Tuning a minibinder against a Caldilineaceae phosphatase

The target is a phosphatase from unclassified Caldilineaceae, possibly one domain of it: MDIKELAAGNGTIGVTTCPGILATPGDTRSPADRLVADLQNLLDWGTTALVTLLEDVEFEILNVQDLGSTAMAVGMTWIHLPIADHTVPGEWFENLWPPYSTVLCGMLVEGKKVTIHSRSGYERNGMVAARLLIEAGLSADEALAQARTLAADILLDEVRVNWVLKGQSHA

The starting binder has 76 residues: MKKLYKKIAEIPKEDNEAFDKAVEYLSQFRIGEITLELPGGLVSAIEDREKGEITFESEDENMALVGKAMVEHLLA

This is the structural model for those sequences.
């Protein structure tokens, strides 16, 4: 699977689409086998913690209900912090995020790799990656510049940018 | 489920302000242990008055660190 890499000091943030959803031409594997293979690929790349931003309904839609249990079984820390599509994280996410960010930043300082994924795009995962980069010590300008390399025309709107910039208060 | 949990993180007595606040928080539950259901897994926070420390245990050691950070954050 394709893993986009953002530099976070000593560590790396991997940014991907949902494991298990893409079949290559000629792929005869079952959906379950494809999910395991993609998660094993993330582990082999070096993922210590996998952050899943899918809403609960998206697991069923994408047929990846076993994503979390499989990620843990192959040896990753699995963190599920759902974000509604087409919006910024709400109060529930913000209340939980600081302790997770603290631990994720600690991993990055130690030179470890953290992977963040959403569904098929790069808006939700890019937004969280940019926020984490700021909290890990990058300037807001560098964090946004890095996250914007993930795809064309992401993180341009004021609402998402302002949410990312809240990381300056938590750094 | 009776899985073996590893003790990974702690708030030691030497961090007096954080330790005292954590003890006060945990005492509200009238038990020496609480279990947190967090995104990523269960984390037990256990007060050991004999050693003067609060330990965090989970099946996943990174989640024990999340539990410690969460208690410290709530008490800040």
């Amino acid at each position: 699977m394709d893993i986009k890499e953002l530099a976070a000091g000593n560590g790396t943030i991997g940014v991907t689409t949902c494991p298990g959803i893409l079949a290559t031409p000629g792929d005869t594997r079952s959906p379950a086998d494809r999910l395991v293979a993609d998660l094993q690929n993330l582990l082999d790349w070096g993922t210590t913690a996998l952050v899943t931003l899918l809403e609960d309904v998206e697991f069923e839609i994408l047929n990846v209900q076993d994503l979390g249990s499989t990620a843990m079984a192959v040896g990753m820390t699995w963190i599920h912090l759902p974000i509604a599509d087409h919006t910024v994280p709400g109060e529930w996410f913000e209340n939980l995020w600081p302790p997770y960010s603290t631990v994720l930043c600690g991993m990055l300082v130690e030179g470890k790799k953290v992977t963040i994924h959403s569904r098929s795009g790069y808006e939700r995962n890019g937004m969280v990656a940019a926020r984490l980069l700021i909290e890990a010590g990058l300037s807001a300008d560098e964090a946004l510049a890095q996250a914007r390399t993930l795809a064309a025309d992401i993180l341009l709107d004021e609402v998402r940018v302002n949410w990312v910039l809240k990381g300056q208060s938590h750094a | 489920m009776k899985k073996l949990y590893k003790k990974i993180a702690e708030i030691p007595k030497e961090d007096n302000e954080a330790f005292d606040k954590a003890v006060e928080y945990l005492s509200q539950f009238r038990i020496g242990e609480i279990t947190l259901e967090l995104p990523g897994g269960l984390v037990s926070a256990i007060e050991d008055r004999e050693k003067g420390e609060i330990t965090f245990e989970s099946e996943d050691e990174n989640m024990a660190l999340v539990g410690k950070a969460m208690v410290e954050h709530l008490l800040a």

The target site combines a strand (T77, W78, I79, H80, L81) with a largely nonpolar helical surface (W92, N95, L96, P98, P99, Y100, T102, V103, M107), plus T48, M72 and M76. Every verdict on binding comes from a predicted interface, so structures and outcomes alike are computed rather than measured.

The binder starts with loop residue P39 against target L81, W92 and Y100, while its D60 and N62 both hydrogen-bond to target T77. Its second helix lays M63, L65, V66, A69, M70 and H73 across the site. Each design is made from the best design so far and compared with it. Mutations always refer to the binder.

1. P39Q/L65V is predicted to disfavor binding. Binder P39 had nestled among target L81, W92 and Y100, with a backbone hydrogen bond to Y100, and binder L65 had covered target V103. The variant has no reliable pose, so its contacts are unknown. Flexible, polar glutamine may suit that aromatic patch poorly, and valine has less reach than leucine. The starting design stays.

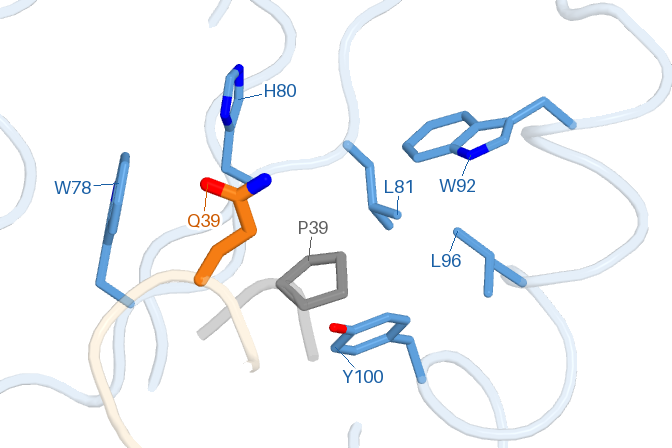
Binder P39Q beside target L81, W92 and Y100, with the old side chain gray, the new one orange and target residues blue. Dashes in these pictures mark polar contacts in a single prediction; the discussion ignores those that don't recur across predictions.

2. In the model, P39M/V66E makes the binder far less sticky toward the target. Binder V66 had rested on target Y100 and V103, where a glutamate would probably have to bury its charge. Methionine keeps position 39 nonpolar but gives up proline's restraint on the loop. Both explanations are inferences, since the variant cannot be placed with confidence, and neither mutation is kept.

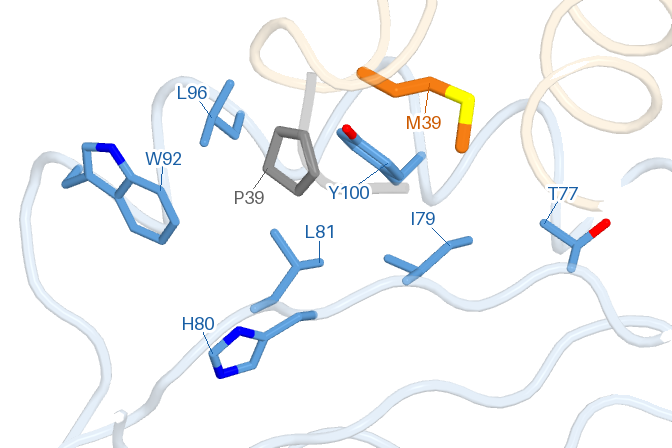
Binder P39M laid onto the earlier design's pose, near target L81, W92 and Y100.

3. For L38F/P39W, the computed call on binding is unfavorable. Binder L38 had only grazed target Y100, whereas its neighbor P39 was well seated. Two large aromatic rings may be more than this loop can fit against the target, although there is no dependable pose to confirm crowding. The pair is dropped.

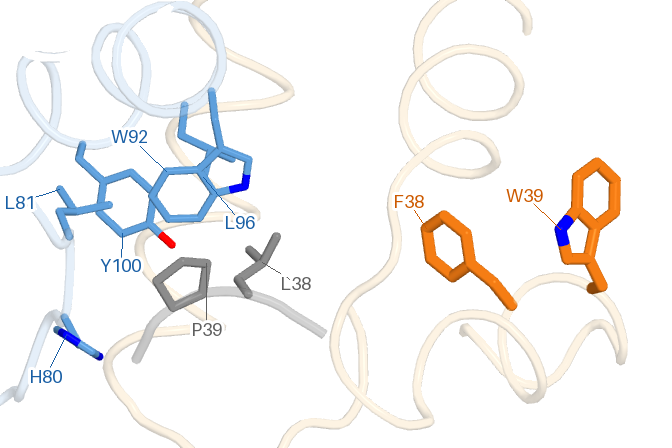
Binder L38F/P39W laid onto the earlier design's pose, near target H80, L81, W92, L96 and Y100.

4. If the binder takes on D60S/M70V, its engagement is predicted to be severely impaired. Binder D60 had hydrogen-bonded to target T77, and binder M70 had leaned on target P99. The new arrangement is uncertain, but both replacements are shorter and may fall short of those partners. Valine is also a poorer helix former than methionine. The starting design remains the base.

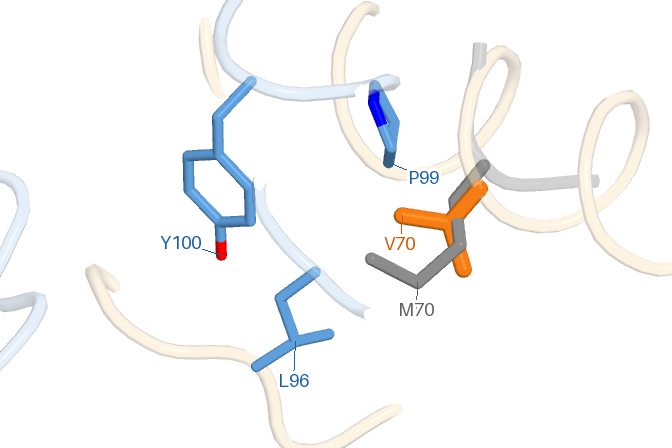
Binder M70V with target L96, P99 and Y100.

5. With L38M/D60T, predicted affinity slips. Binder L38 had little contact to lose, while D60 had its bond to target T77. Threonine can hydrogen-bond too, but its hydroxyl may not reproduce the geometry of a carboxylate. No trustworthy pose emerges to show what either mutation does, and both are discarded.

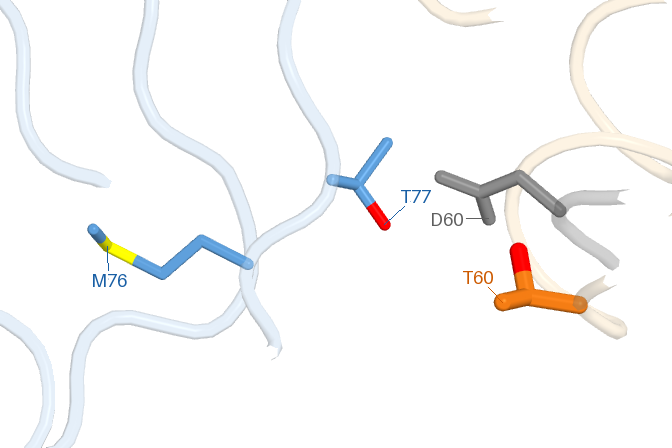
Binder D60T with target M76 and T77.

6. N62L/V66A, in the binder's second helix, is predicted to strongly disfavor binding. Binder N62 had hydrogen-bonded to target T77 and touched M107, and leucine's side chain cannot make that bond. Alanine offers less surface than valine to target Y100 and V103. Losing a polar anchor and nonpolar packing together is a plausible cause, though the variant's placement is unresolved. Neither mutation carries forward.

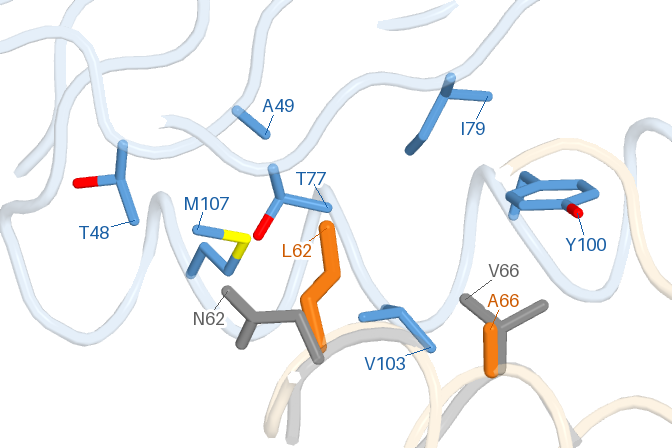
Binder N62L/V66A with target T77, I79, Y100, V103 and M107.

7. As modelled, N62S/M70F leaves the binder less sticky toward the target. Serine may be too short to span target T77 and M107 as asparagine did, and a rigid phenyl ring may fit target P99 less easily than flexible methionine. The prediction gives no firm pose to check this against. The starting sequence is still the best design so far.

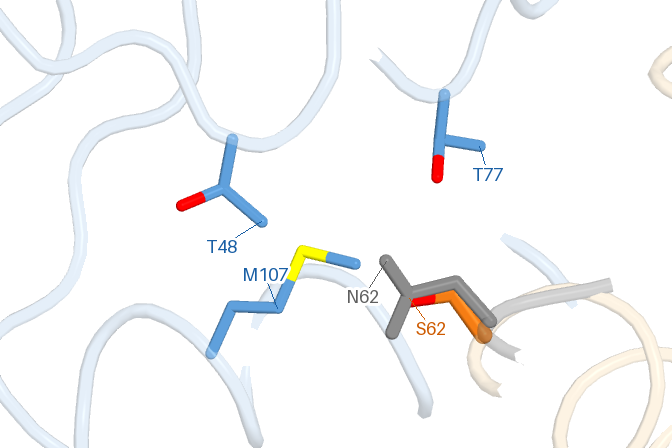
Binder N62S with target T48, T77 and M107.

8. The computed verdict on M63W/A69S is strongly favorable. Binder W63 keeps methionine's contacts with target T77 and Y100 and adds I79. Binder S69 stays against target P99 and hydrogen-bonds to its backbone, giving up alanine's contact with target T102. Elsewhere, binder P39 loses its packing against target L81. The broader ring and the small, well-placed hydroxyl could each help, and this pair does not separate them. It becomes the best design so far.

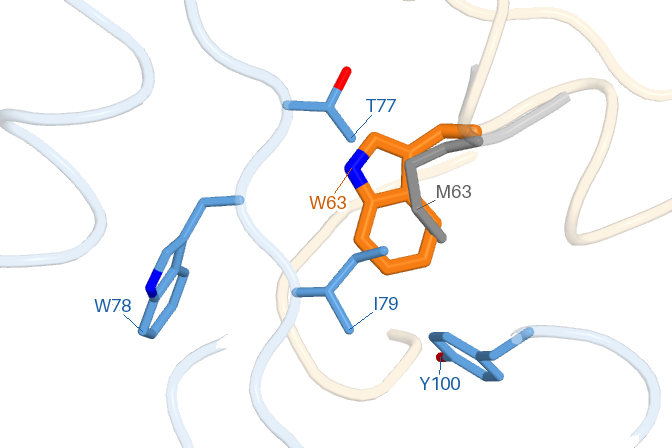
Binder M63W with target T77, W78, I79 and Y100.

9. If the binder takes on V66I/S69N, its engagement is expected to weaken. Binder I66 adds target I79 to valine's contacts with Y100 and V103. Binder N69 still touches target P99 but lacks serine's hydrogen bond. Meanwhile, binder W63 trades packing on target T77 for a hydrogen bond to the backbone of target W78. The lost serine bond may outweigh these gains, and the M63W/A69S design stays.

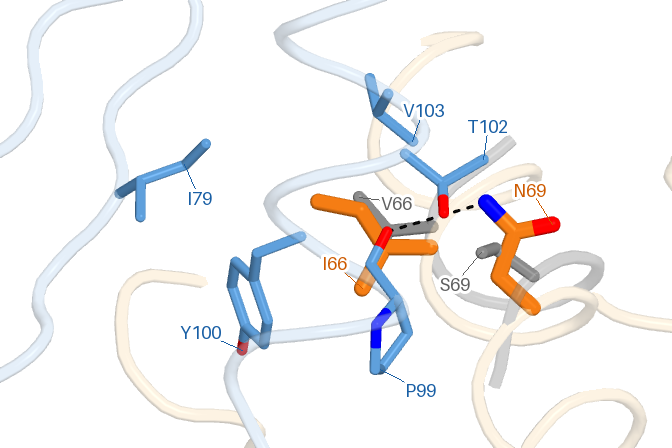
Binder V66I/S69N with target I79, P99, Y100, T102 and V103.

10. Where N62L/W63D is made, predicted affinity falls. Binder L62 spreads over target T77, I79, Y100, V103 and M107, but asparagine's hydrogen bond to T77 is gone. Binder D63 merely brushes target Y100, where tryptophan had covered T77, I79 and Y100. Binder P39 gains a backbone-to-backbone bond with target H80 and packing on L81 and L96, while losing its bond to Y100. The new contacts apparently fail to repay the lost ones and the cost of a charge beside nonpolar surface. The pair is dropped.

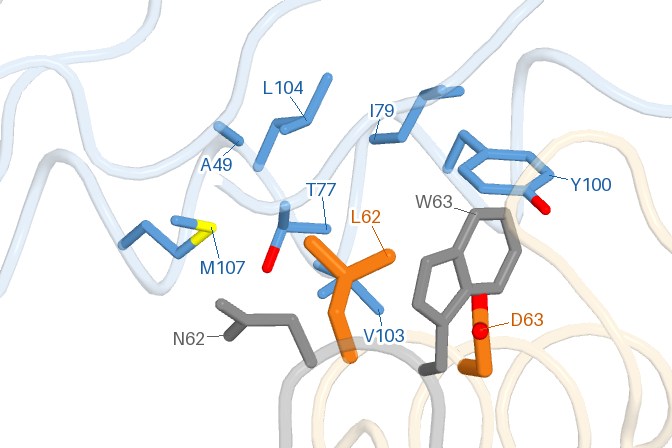
Binder N62L/W63D with target T77, I79, Y100, V103 and M107.

11. I34N/V66I is predicted to favor binding. Binder I66 again reaches target I79 while holding Y100 and V103, this time with binder S69 retained, and binder P39 picks up target L96. Isoleucine's extra carbon plausibly fills space between the target's strand and helix. Binder position 34 has no steady target contact before or after, though an indirect effect cannot be excluded. Both mutations join the best design so far.

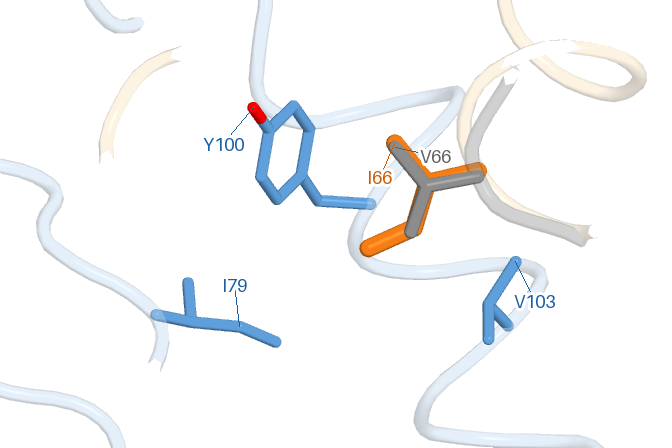
Binder V66I with target I79, Y100 and V103.

12. In the prediction, F29R/S69I renders the binder less sticky toward the target. Binder F29 had lightly touched target L96, and arginine finds no lasting contact. Binder I69 lies against target P99 and T102 but has no hydroxyl for the P99 backbone. As in design 9, this suggests that serine's bond is worth more than added bulk, although F29R may share the blame. Neither is kept.

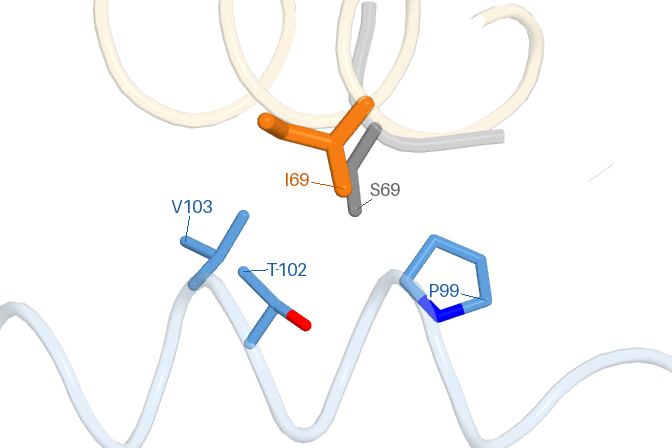
Binder S69I with target P99, T102 and V103.

13. For E37H/W63M, the computed call on binding is favorable. Binder W63, by now resting on target I79 and Y100, reverts to a methionine that packs only against target T77. Binder P39 gains a backbone-to-backbone hydrogen bond with target H80 and regains L81. Binder position 37 makes no steady contact as either residue. Removing tryptophan may let the loop settle against the strand, since the same gains appeared with W63D, but histidine could also influence the loop. This is now the best design so far.

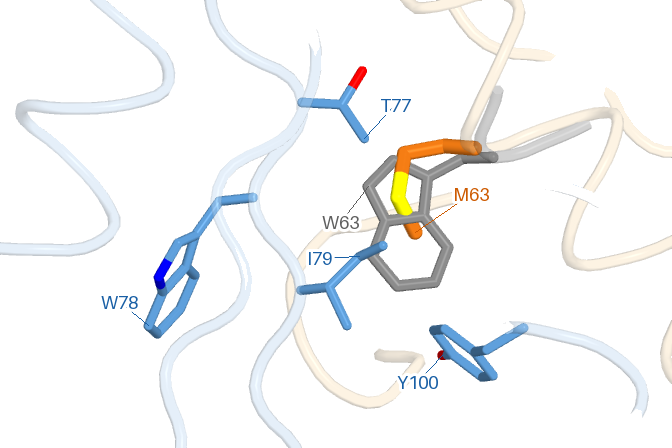
Binder W63M with target T77, W78, I79 and Y100.

14. If the binder takes on D60I/S69G, its engagement is expected to be greatly impaired. Binder I60 hardly reaches target T77 and binder G69 only skims target P99, so both earlier hydrogen bonds disappear. The bonds from binder P39 to target H80 and from binder H73 to target T102 go too, although binder F29 gains packing on target L96. The loss of polar anchors across the site probably explains the result, and glycine may also loosen the helix. Design 13 stays.

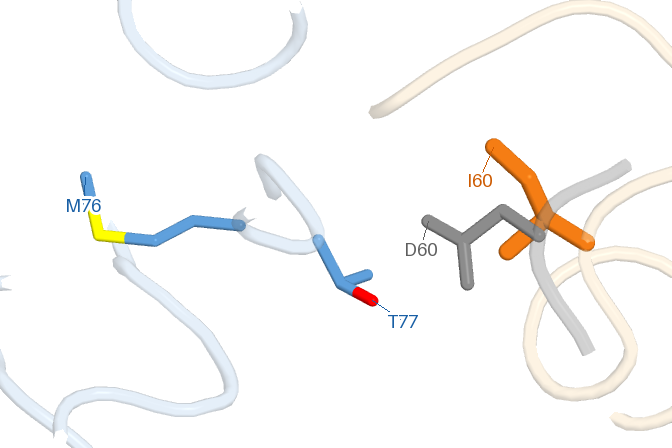
Binder D60I with target M76 and T77.

15. With G40N/L65Y, predicted affinity drops sharply. Binder G40 had sat lightly beside target W78, I79 and H80, whereas asparagine presses on W78. Binder Y65 contacts target V103 just as leucine did. Elsewhere, binder P39 loses its backbone bond to target Y100, and binder M63 comes off target T77. Extra bulk at either position may push the binder out of its close fit, and neither mutation is kept.

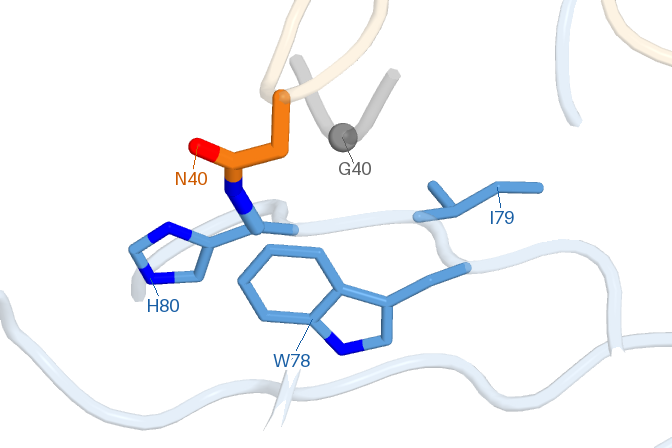
Binder G40N with target W78, I79 and H80.

The best design overall is design 13, which carries I34N/E37H/V66I/A69S relative to the start, with position 63 back at methionine. It is predicted to bind far better than the starting design, and its interface is modelled with confidence.

Its sequence is: MKKLYKKIAEIPKEDNEAFDKAVEYLSQFRIGENTLHLPGGLVSAIEDREKGEITFESEDENMALIGKSMVEHLLA

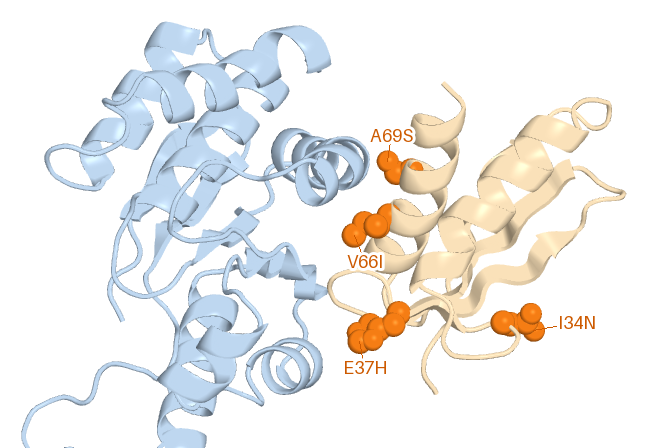
The whole final complex, with the target pale blue, the binder pale orange and side chains that differ from the start as orange spheres.

For this target, the predictions favor close nonpolar packing held in place by a few hydrogen bonds. Because mutations came in pairs, the preference at any one position is an inference. In the binder's loop, they favor proline at 39, which fits against target L81, W92, L96 and Y100 while its backbone bonds to H80 and Y100, with glycine beside it at 40. Target T77 is best served by short polar partners, binder D60 and N62.

Along the binder's helix, the favored residues are isoleucine at 66 to bridge target I79, Y100 and V103, and serine at 69 to bond to the backbone of target P99. Binder L65 and M70 supply nonpolar cover for target V103 and P99, and binder H73 lies on target P98 and P99 while bonding to T102. Binder position 63 accepts methionine or tryptophan, with methionine in the best design. The predictions argue against acidic residues at binder 63 or 66, extra bulk around the proline loop, and trading the hydrogen bonds at 60, 62 or 69 for nonpolar side chains, even ones that touch more of the target.